A phenylalanine that follows a proline, between two closely spaced cysteines, marks the binding site on this target, a viral glutaredoxin domain-containing protein. The binder is a helical minibinder of 66 residues. All structures and effects on binding described here are computed, not measured.

Target sequence: MEHYTIYGKEACPFCDNSEAILSQRGKDFTYNQLDTHYTREEFFDFFSSKFDVVPRTFPQIILTTDIGDTYLGGFTELREHLNK

Starting binder sequence: SLKNLSKGERRALAKELRKKLLEKRRKKYNKAIKEDPDQAEYYRAGFAFFKEFFAENPDFVLTISF

A model of the two together, with the target as the first chain:
């Protein structure tokens, strides 16, 4: 199982671009939008408690496999991951 | 439905949809730049990537259009 979760917001070009490269690669993904699916407080609490990171930018991307959740980072880190 | 389109018809549709999507994103990001001018380079970089992505993937717009 390989699933990507994008945490993004409205009017976010690299959120839009993350969806595009995942779609092009035929990957399963979910897009969660700030103020629709989660709040800014939930965003901060989730990444800090689960991954020990402070999410300062959008998007933030998580890879879920049978082993668990891996914090990839943003668009640049997603591109690097997909190019391996 | 896309299933009934010829190869040439799909190309023409994709070209039209790319033009509309690029214009829609350009307007969205230009509005965002007006509201937050300090982020202008960020929006322009994101848009530039998307333009190049479509140039390299001419039929991609058909997979995300519904």
């Amino acid at each position: 199982m390989e699933h990507y979760t994008i945490y993004g917001k409205e009017a976010c070009p690299f959120c839009d671009n993350s969806e595009a490269i995942l779609s092009q690669r035929g990957k399963d993904f979910t897009y969660n939008q700030l103020d629709t699916h989660y709040t800014r407080e939930e965003f901060f609490d989730f990444f800090s408690s689960k991954f020990d990171v402070v999410p300062r930018t959008f998007p933030q991307i998580i890879l879920t496999t049978d082993i668990g959740d891996t914090y990839l980072g943003g668009f640049t880190e997603l591109r690097e991951h997909l190019n391996k | 439905s896309l299933k009934n389109l010829s190869k040439g018809e799909r190309r023409a549709l994709a070209k039209e949809l790319r033009k509309k999507l690029l214009e829609k994103r350009r307007k969205k990001y230009n509005k965002a730049i007006k509201e937050d001018p300090d982020q202008a380079e960020y929006y322009r970089a994101g848009f530039a990537f998307f333009k190049e992505f479509f140039a390299e993937n001419p039929d991609f717009v058909l997979t995300i259009s519904f």

The site runs from target A11, past P13 and F14, along a helix to Q24, and also takes in F75 and R79. In the starting model, binder helix 1 brings R25, K28 and Y29 to target D16. Helix 2 lays Y42, Y43, A45, G46, F49 and F53 along the site, while N57 in the following loop and F60 in helix 3 meet the end around target Q24. Each round modifies the parent sequence, meaning the best design so far, and is compared with it.

Round 1 combines E9Q in binder helix 1 with K51Q in helix 2, and the pair is predicted to boost binding. Both substitutions replace a charge with a neutral amide, and neither position holds a steady contact with the target before or after. Elsewhere, binder Y42 loses its hydrogen bond to the backbone of target F58. The contacts do not explain the gain, and neither substitution can be credited alone. Both enter the parent sequence.

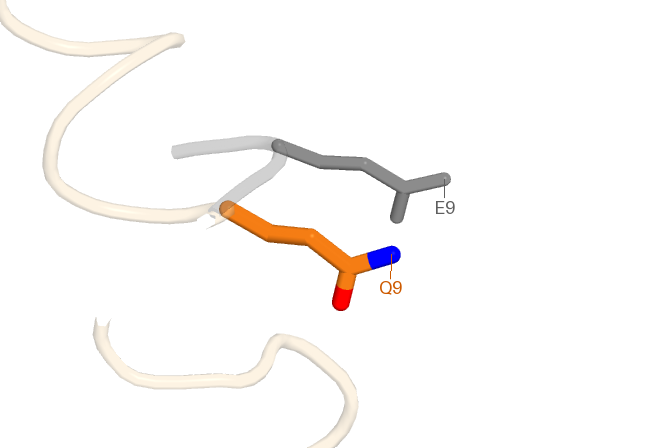
Binder E9Q, with the old side chain in gray and the new one in orange; target residues, blue in close-ups, are too distant to appear here. Only one of the repeated predictions is pictured each time, with dashes for its possible hydrogen bonds; the text goes by what most predictions agree on, which may be fewer bonds.

In round 2, the variant carrying N30D in helix 1 is expected to be a weaker binder. Neither asparagine nor aspartate engages the target consistently at this position. An added negative charge may be unwelcome on the helix that faces target D16, but no change in contacts demonstrates this. N30 is retained.

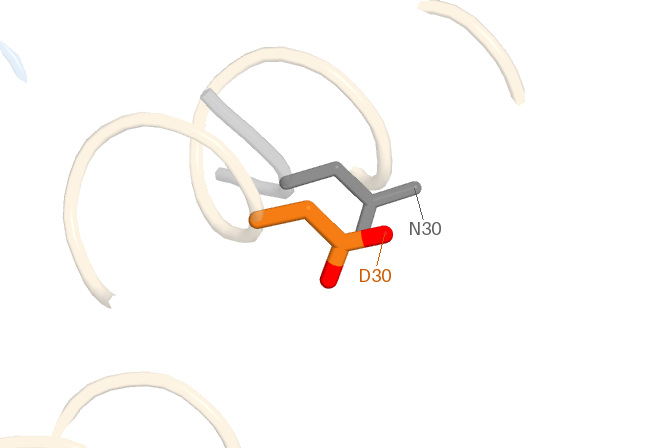
Binder N30D, with no target residue near enough to be drawn.

Round 3 introduces I64R in helix 3, which is predicted to diminish binding. The isoleucine only grazes target S23, whereas the arginine lies against target E19 and forms a salt bridge with it. At the same time, binder F60 loses its contact with target A20. The peripheral ion pair plausibly fails to repay the loss of nonpolar packing, and the parent sequence keeps I64.

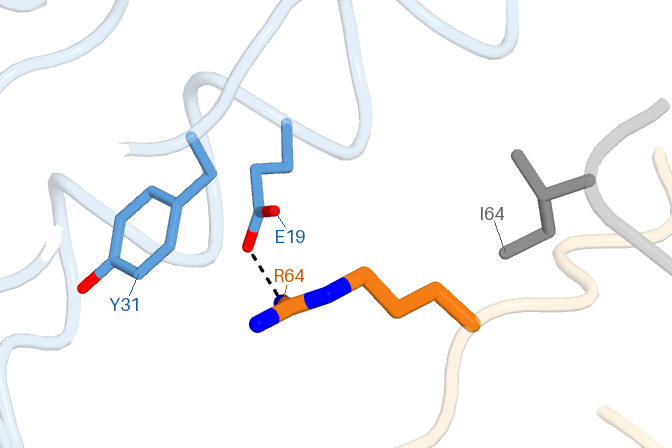
Binder I64R with target E19 and Y31, the old binder superimposed on the new pose.

With F54L in helix 2, the round 4 variant is expected to be a much stronger binder. Neither the phenylalanine nor the leucine makes lasting contact with the target, so direct interactions do not account for the effect. One possibility is that the smaller side chain lets the binder's helices settle into an arrangement better suited to the site. F54L joins E9Q and K51Q in the parent sequence.

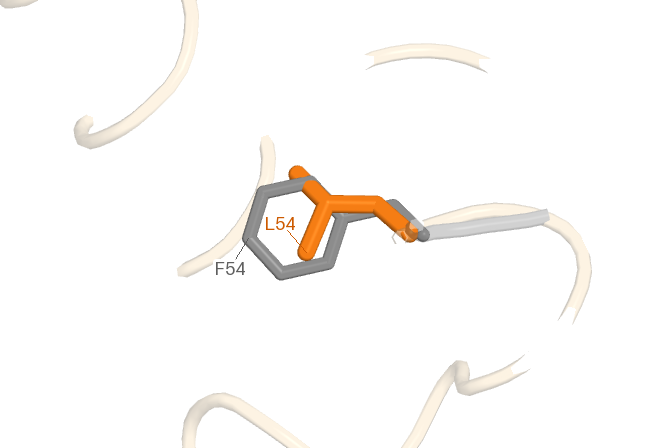
Binder F54L, with no target residue within drawing distance.

R25Y, tested in helix 1 in round 5, is predicted to diminish binding. In the current parent, binder R25 rests against target D16 and donates hydrogen bonds to the D16 backbone and to target N17. Tyrosine preserves the packing without the hydrogen bonds, and binder K28 also loses contact with target A11. A rigid, neutral ring appears unable to reproduce the polar interactions of the flexible arginine, which is kept.

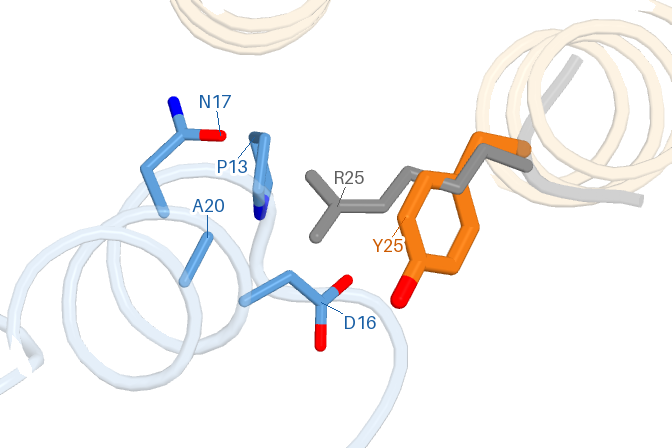
Binder R25Y beside target P13, D16, N17 and A20.

Round 6 places G46H in helix 2, and the result is expected to be a far weaker binder. The glycine sits close enough to the target for its backbone to hydrogen-bond with N17. With histidine, the binder cannot be placed reliably on the target, so its new contacts are unknown. The likely cause is a lack of room for an imidazole ring where the helices approach so closely. G46 stays.

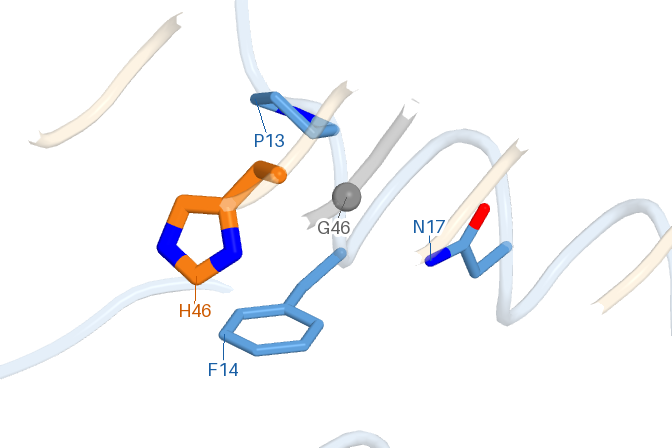
Binder G46H with target P13, F14 and N17.

In round 7, A45M in helix 2 is predicted to leave binding essentially unchanged. The parent's alanine now makes only glancing contact with target F14, and methionine does no more despite its length. The extra nonpolar surface apparently finds nothing further to cover, and the substitution is not carried forward.

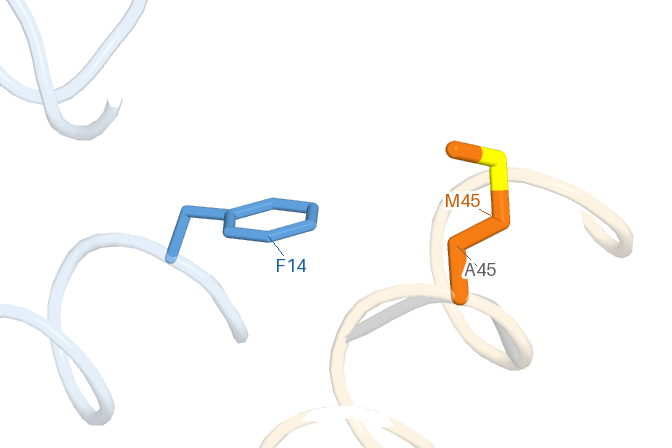
Binder A45M next to target F14.

Round 8 shortens the same side chain through A45G, giving a variant expected to bind about as well as the parent sequence. Glycine, like alanine, just brushes target F14. Since both a longer side chain and the absence of one are tolerated, position 45 seems to contribute little to the interface. Alanine remains.

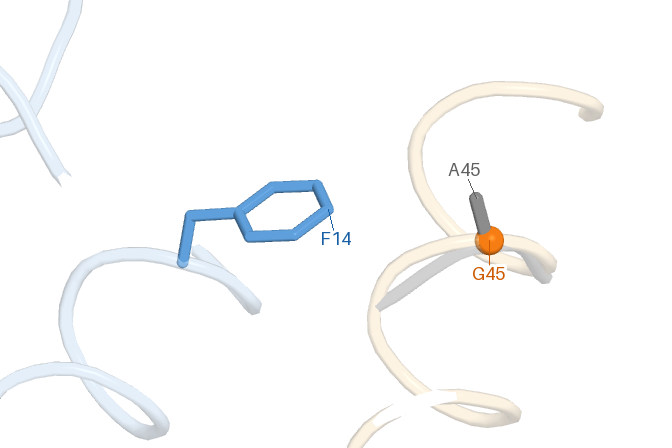
Binder A45G next to target F14.

The round 9 substitution, R25M in helix 1, is expected to make a weaker binder. Methionine resembles the aliphatic stem of arginine and still lies against target D16, but it cannot donate hydrogen bonds to that residue's backbone or to target N17. Together with the tyrosine result, this suggests that packing alone is insufficient and that the charged guanidinium group matters. The parent sequence is unchanged.

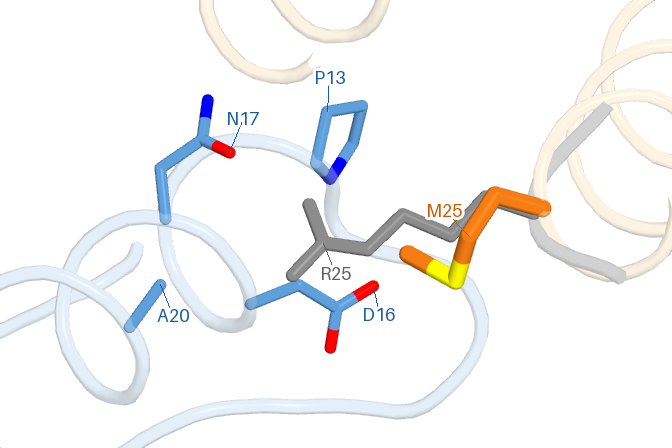
Binder R25M with target P13, D16, N17 and A20.

Round 10 reverses the charge at this position with R25E, which is predicted to diminish binding sharply. The arginine's packing and hydrogen bonds give way to a carboxylate close to that of target D16. Binder K28 loses contact with target A11, and binder F50, which in the parent rests on target A20, loses that contact too. Binder Y42 regains its hydrogen bond to the target F58 backbone and A45 settles against target F14, evidently without compensating. Charge repulsion probably explains why glutamate fares worse than tyrosine or methionine, and it is discarded.

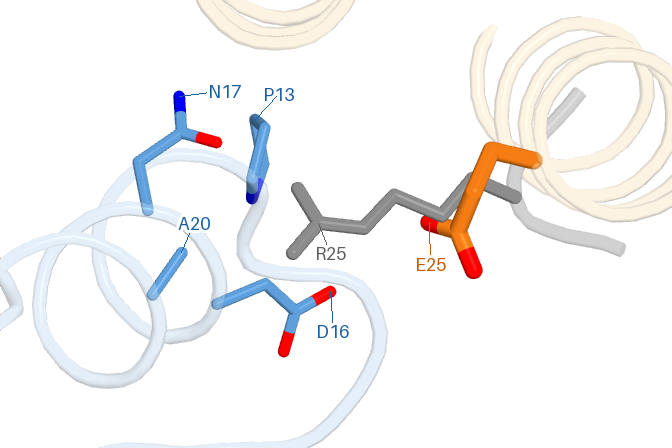
Binder R25E alongside target P13, D16, N17 and A20.

Round 11 pairs R25Q in helix 1 with F49I in helix 2, and this variant is expected to be a much weaker binder. Glutamine hydrogen-bonds to target D16 but lacks the arginine's charge and its bond to target N17. Binder F49 spans target N17, I21, F75 and R79; isoleucine keeps N17 and F75 and picks up F14, but no longer reaches I21 or R79. Binder F50 also loses target A20. Either substitution could be responsible, or both, and neither is adopted.

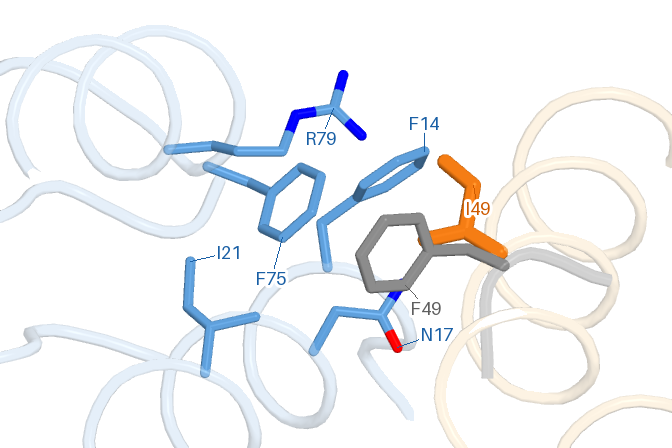
Binder F49I among target F14, N17, I21, F75 and R79.

In round 12, Y42F and F49Y, both in helix 2, are together predicted to have little effect on binding. Without its hydroxyl, the ring at binder position 42 still covers target P13 and F14. With an added hydroxyl, the ring at position 49 still meets target N17, I21, F75 and R79. The preserved contacts suggest that the rings do the work at both positions, although small opposing effects could be cancelling. The parent sequence keeps Y42 and F49.

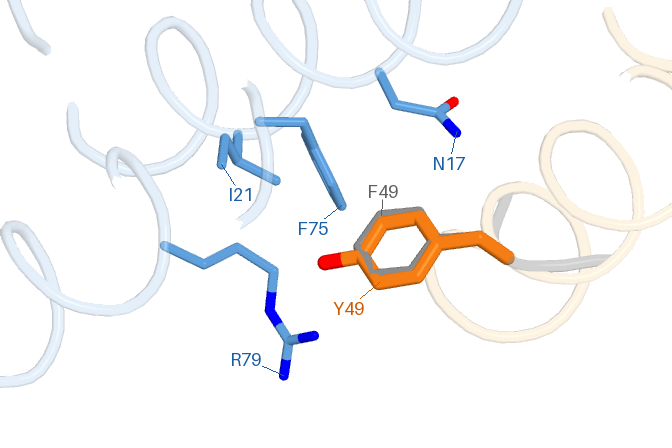
Binder F49Y with target N17, I21, F75 and R79.

Round 13 combines K28Y in helix 1 with F53S in helix 2, a change predicted to diminish binding greatly. In the parent, binder K28 contacts target A11 and forms a salt bridge with D16, while binder F53 lies across target A20, I21 and Q24. The variant yields no dependable model of the complex. Tyrosine cannot form the salt bridge and serine offers little nonpolar surface, so both ends of the interface may suffer, in shares that cannot be separated. Both substitutions are dropped.

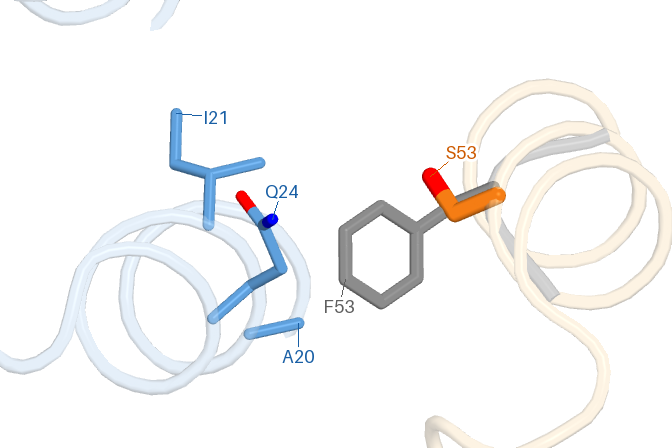
Binder F53S with target A20, I21 and Q24, the variant superimposed on the parent's pose.

Round 14 makes the single substitution F53V, and the product is expected to be a far weaker binder. Valine retains contact with target I21 but falls short of A20 and Q24. Binder Y43 gains a hydrogen bond to the backbone of target A11, while binder K28 loses its contact with that residue. Hydrophobic character alone thus seems inadequate at position 53, where the breadth of the ring probably serves to bridge successive turns of the target helix. F53 is retained.

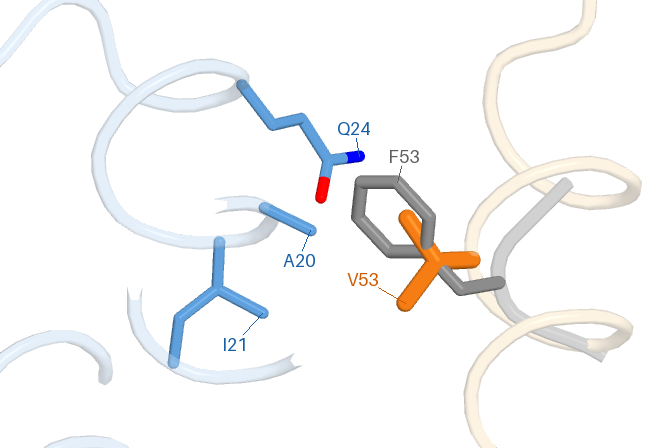
Binder F53V facing target A20, I21 and Q24.

F49S and F53V, made together in helix 2 in round 15, are predicted to diminish binding severely. Serine gives up the packing of binder F49 and only skims target F14, N17 and F75, while valine again reaches just I21. Binder F50 gains a contact with target N17, and binder E56 forms a salt bridge with target R79, but these apparently cannot replace the aromatic rings. Because F53V is very costly alone, the separate effect of F49S is unresolved. The parent sequence stands.

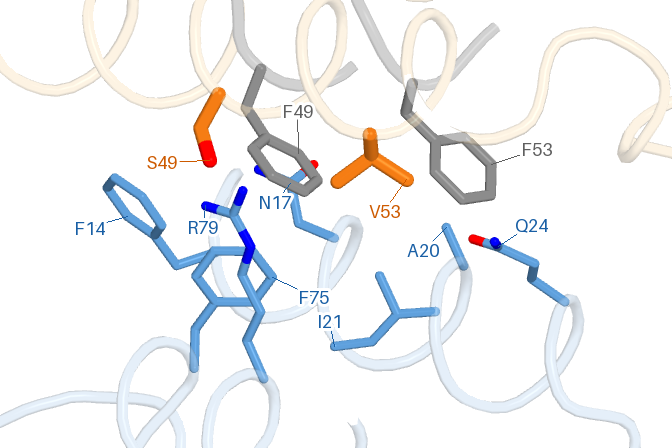
Binder F49S and F53V with target F14, N17, A20, I21, Q24, F75 and R79.

In round 16, the helix 2 variant F50S is expected to be a weaker binder. The phenylalanine's contact with target A20 is exchanged for a hydrogen bond from serine to target N17. Binder R25 loses its hydrogen bonds to target N17 and the D16 backbone, and binder N57 no longer rests against target Q24, although binder A45 gains contact with target F14. The ring may therefore both cover A20 and help hold R25 in place. F50 is kept.

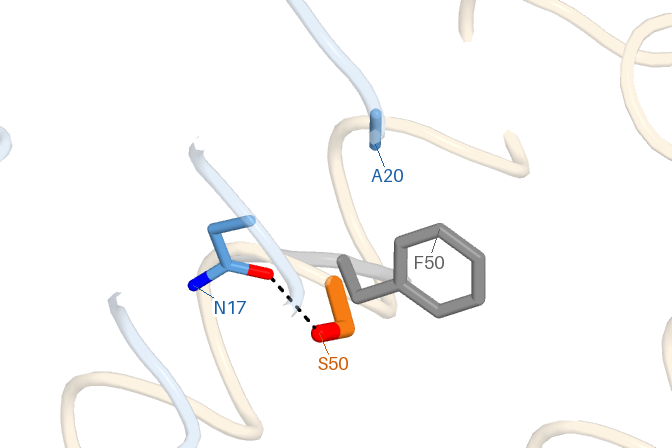
Binder F50S near target N17 and A20.

The best design overall is the parent sequence established in round 4. It carries E9Q, K51Q and F54L, has a confidently modelled interface, and is expected to be a much stronger binder than the starting design.

Final binder sequence: SLKNLSKGQRRALAKELRKKLLEKRRKKYNKAIKEDPDQAEYYRAGFAFFQEFLAENPDFVLTISF

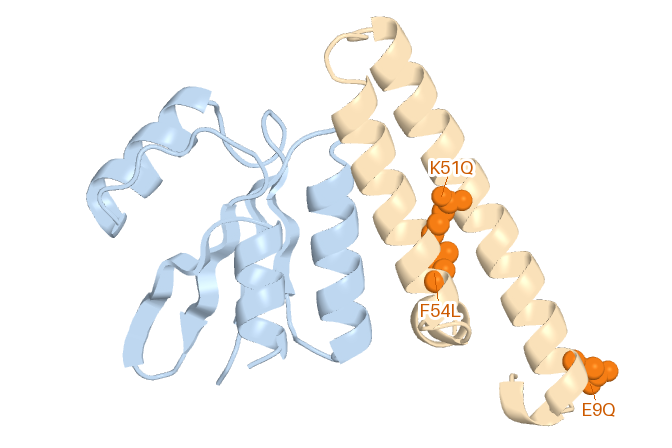
The whole final complex, with the target in pale blue, the binder in pale orange and the side chains that differ from the start as orange spheres.

Against this target, the predictions favor positive charge and hydrogen-bond donors around target D16. Arginine at binder position 25, which also reaches target N17, is preferred to tyrosine, methionine and especially glutamate. Binder K28 and Y29 complete this polar group, though neither is tested alone. The predictions also favor broad aromatic side chains along the target helix, most clearly binder F53 over target A20, I21 and Q24, and binder F50 over A20. Paired substitutions suggest that either phenylalanine or tyrosine serves at binder position 49, against target N17, I21, F75 and R79, and at position 42, against target P13 and F14. Glycine suits the close approach at binder position 46, whereas position 45 is permissive. Binder Y43, N57 and F60 add modelled contacts whose importance is untested.

The changes to avoid are an acid facing target D16, bulk at binder position 46, and smaller side chains in place of the interface rings. A new salt bridge or hydrogen bond need not improve predicted binding when existing packing is lost with it. Positions outside the interface also deserve attention, since every substitution retained for a predicted gain lies at one with no steady target contact.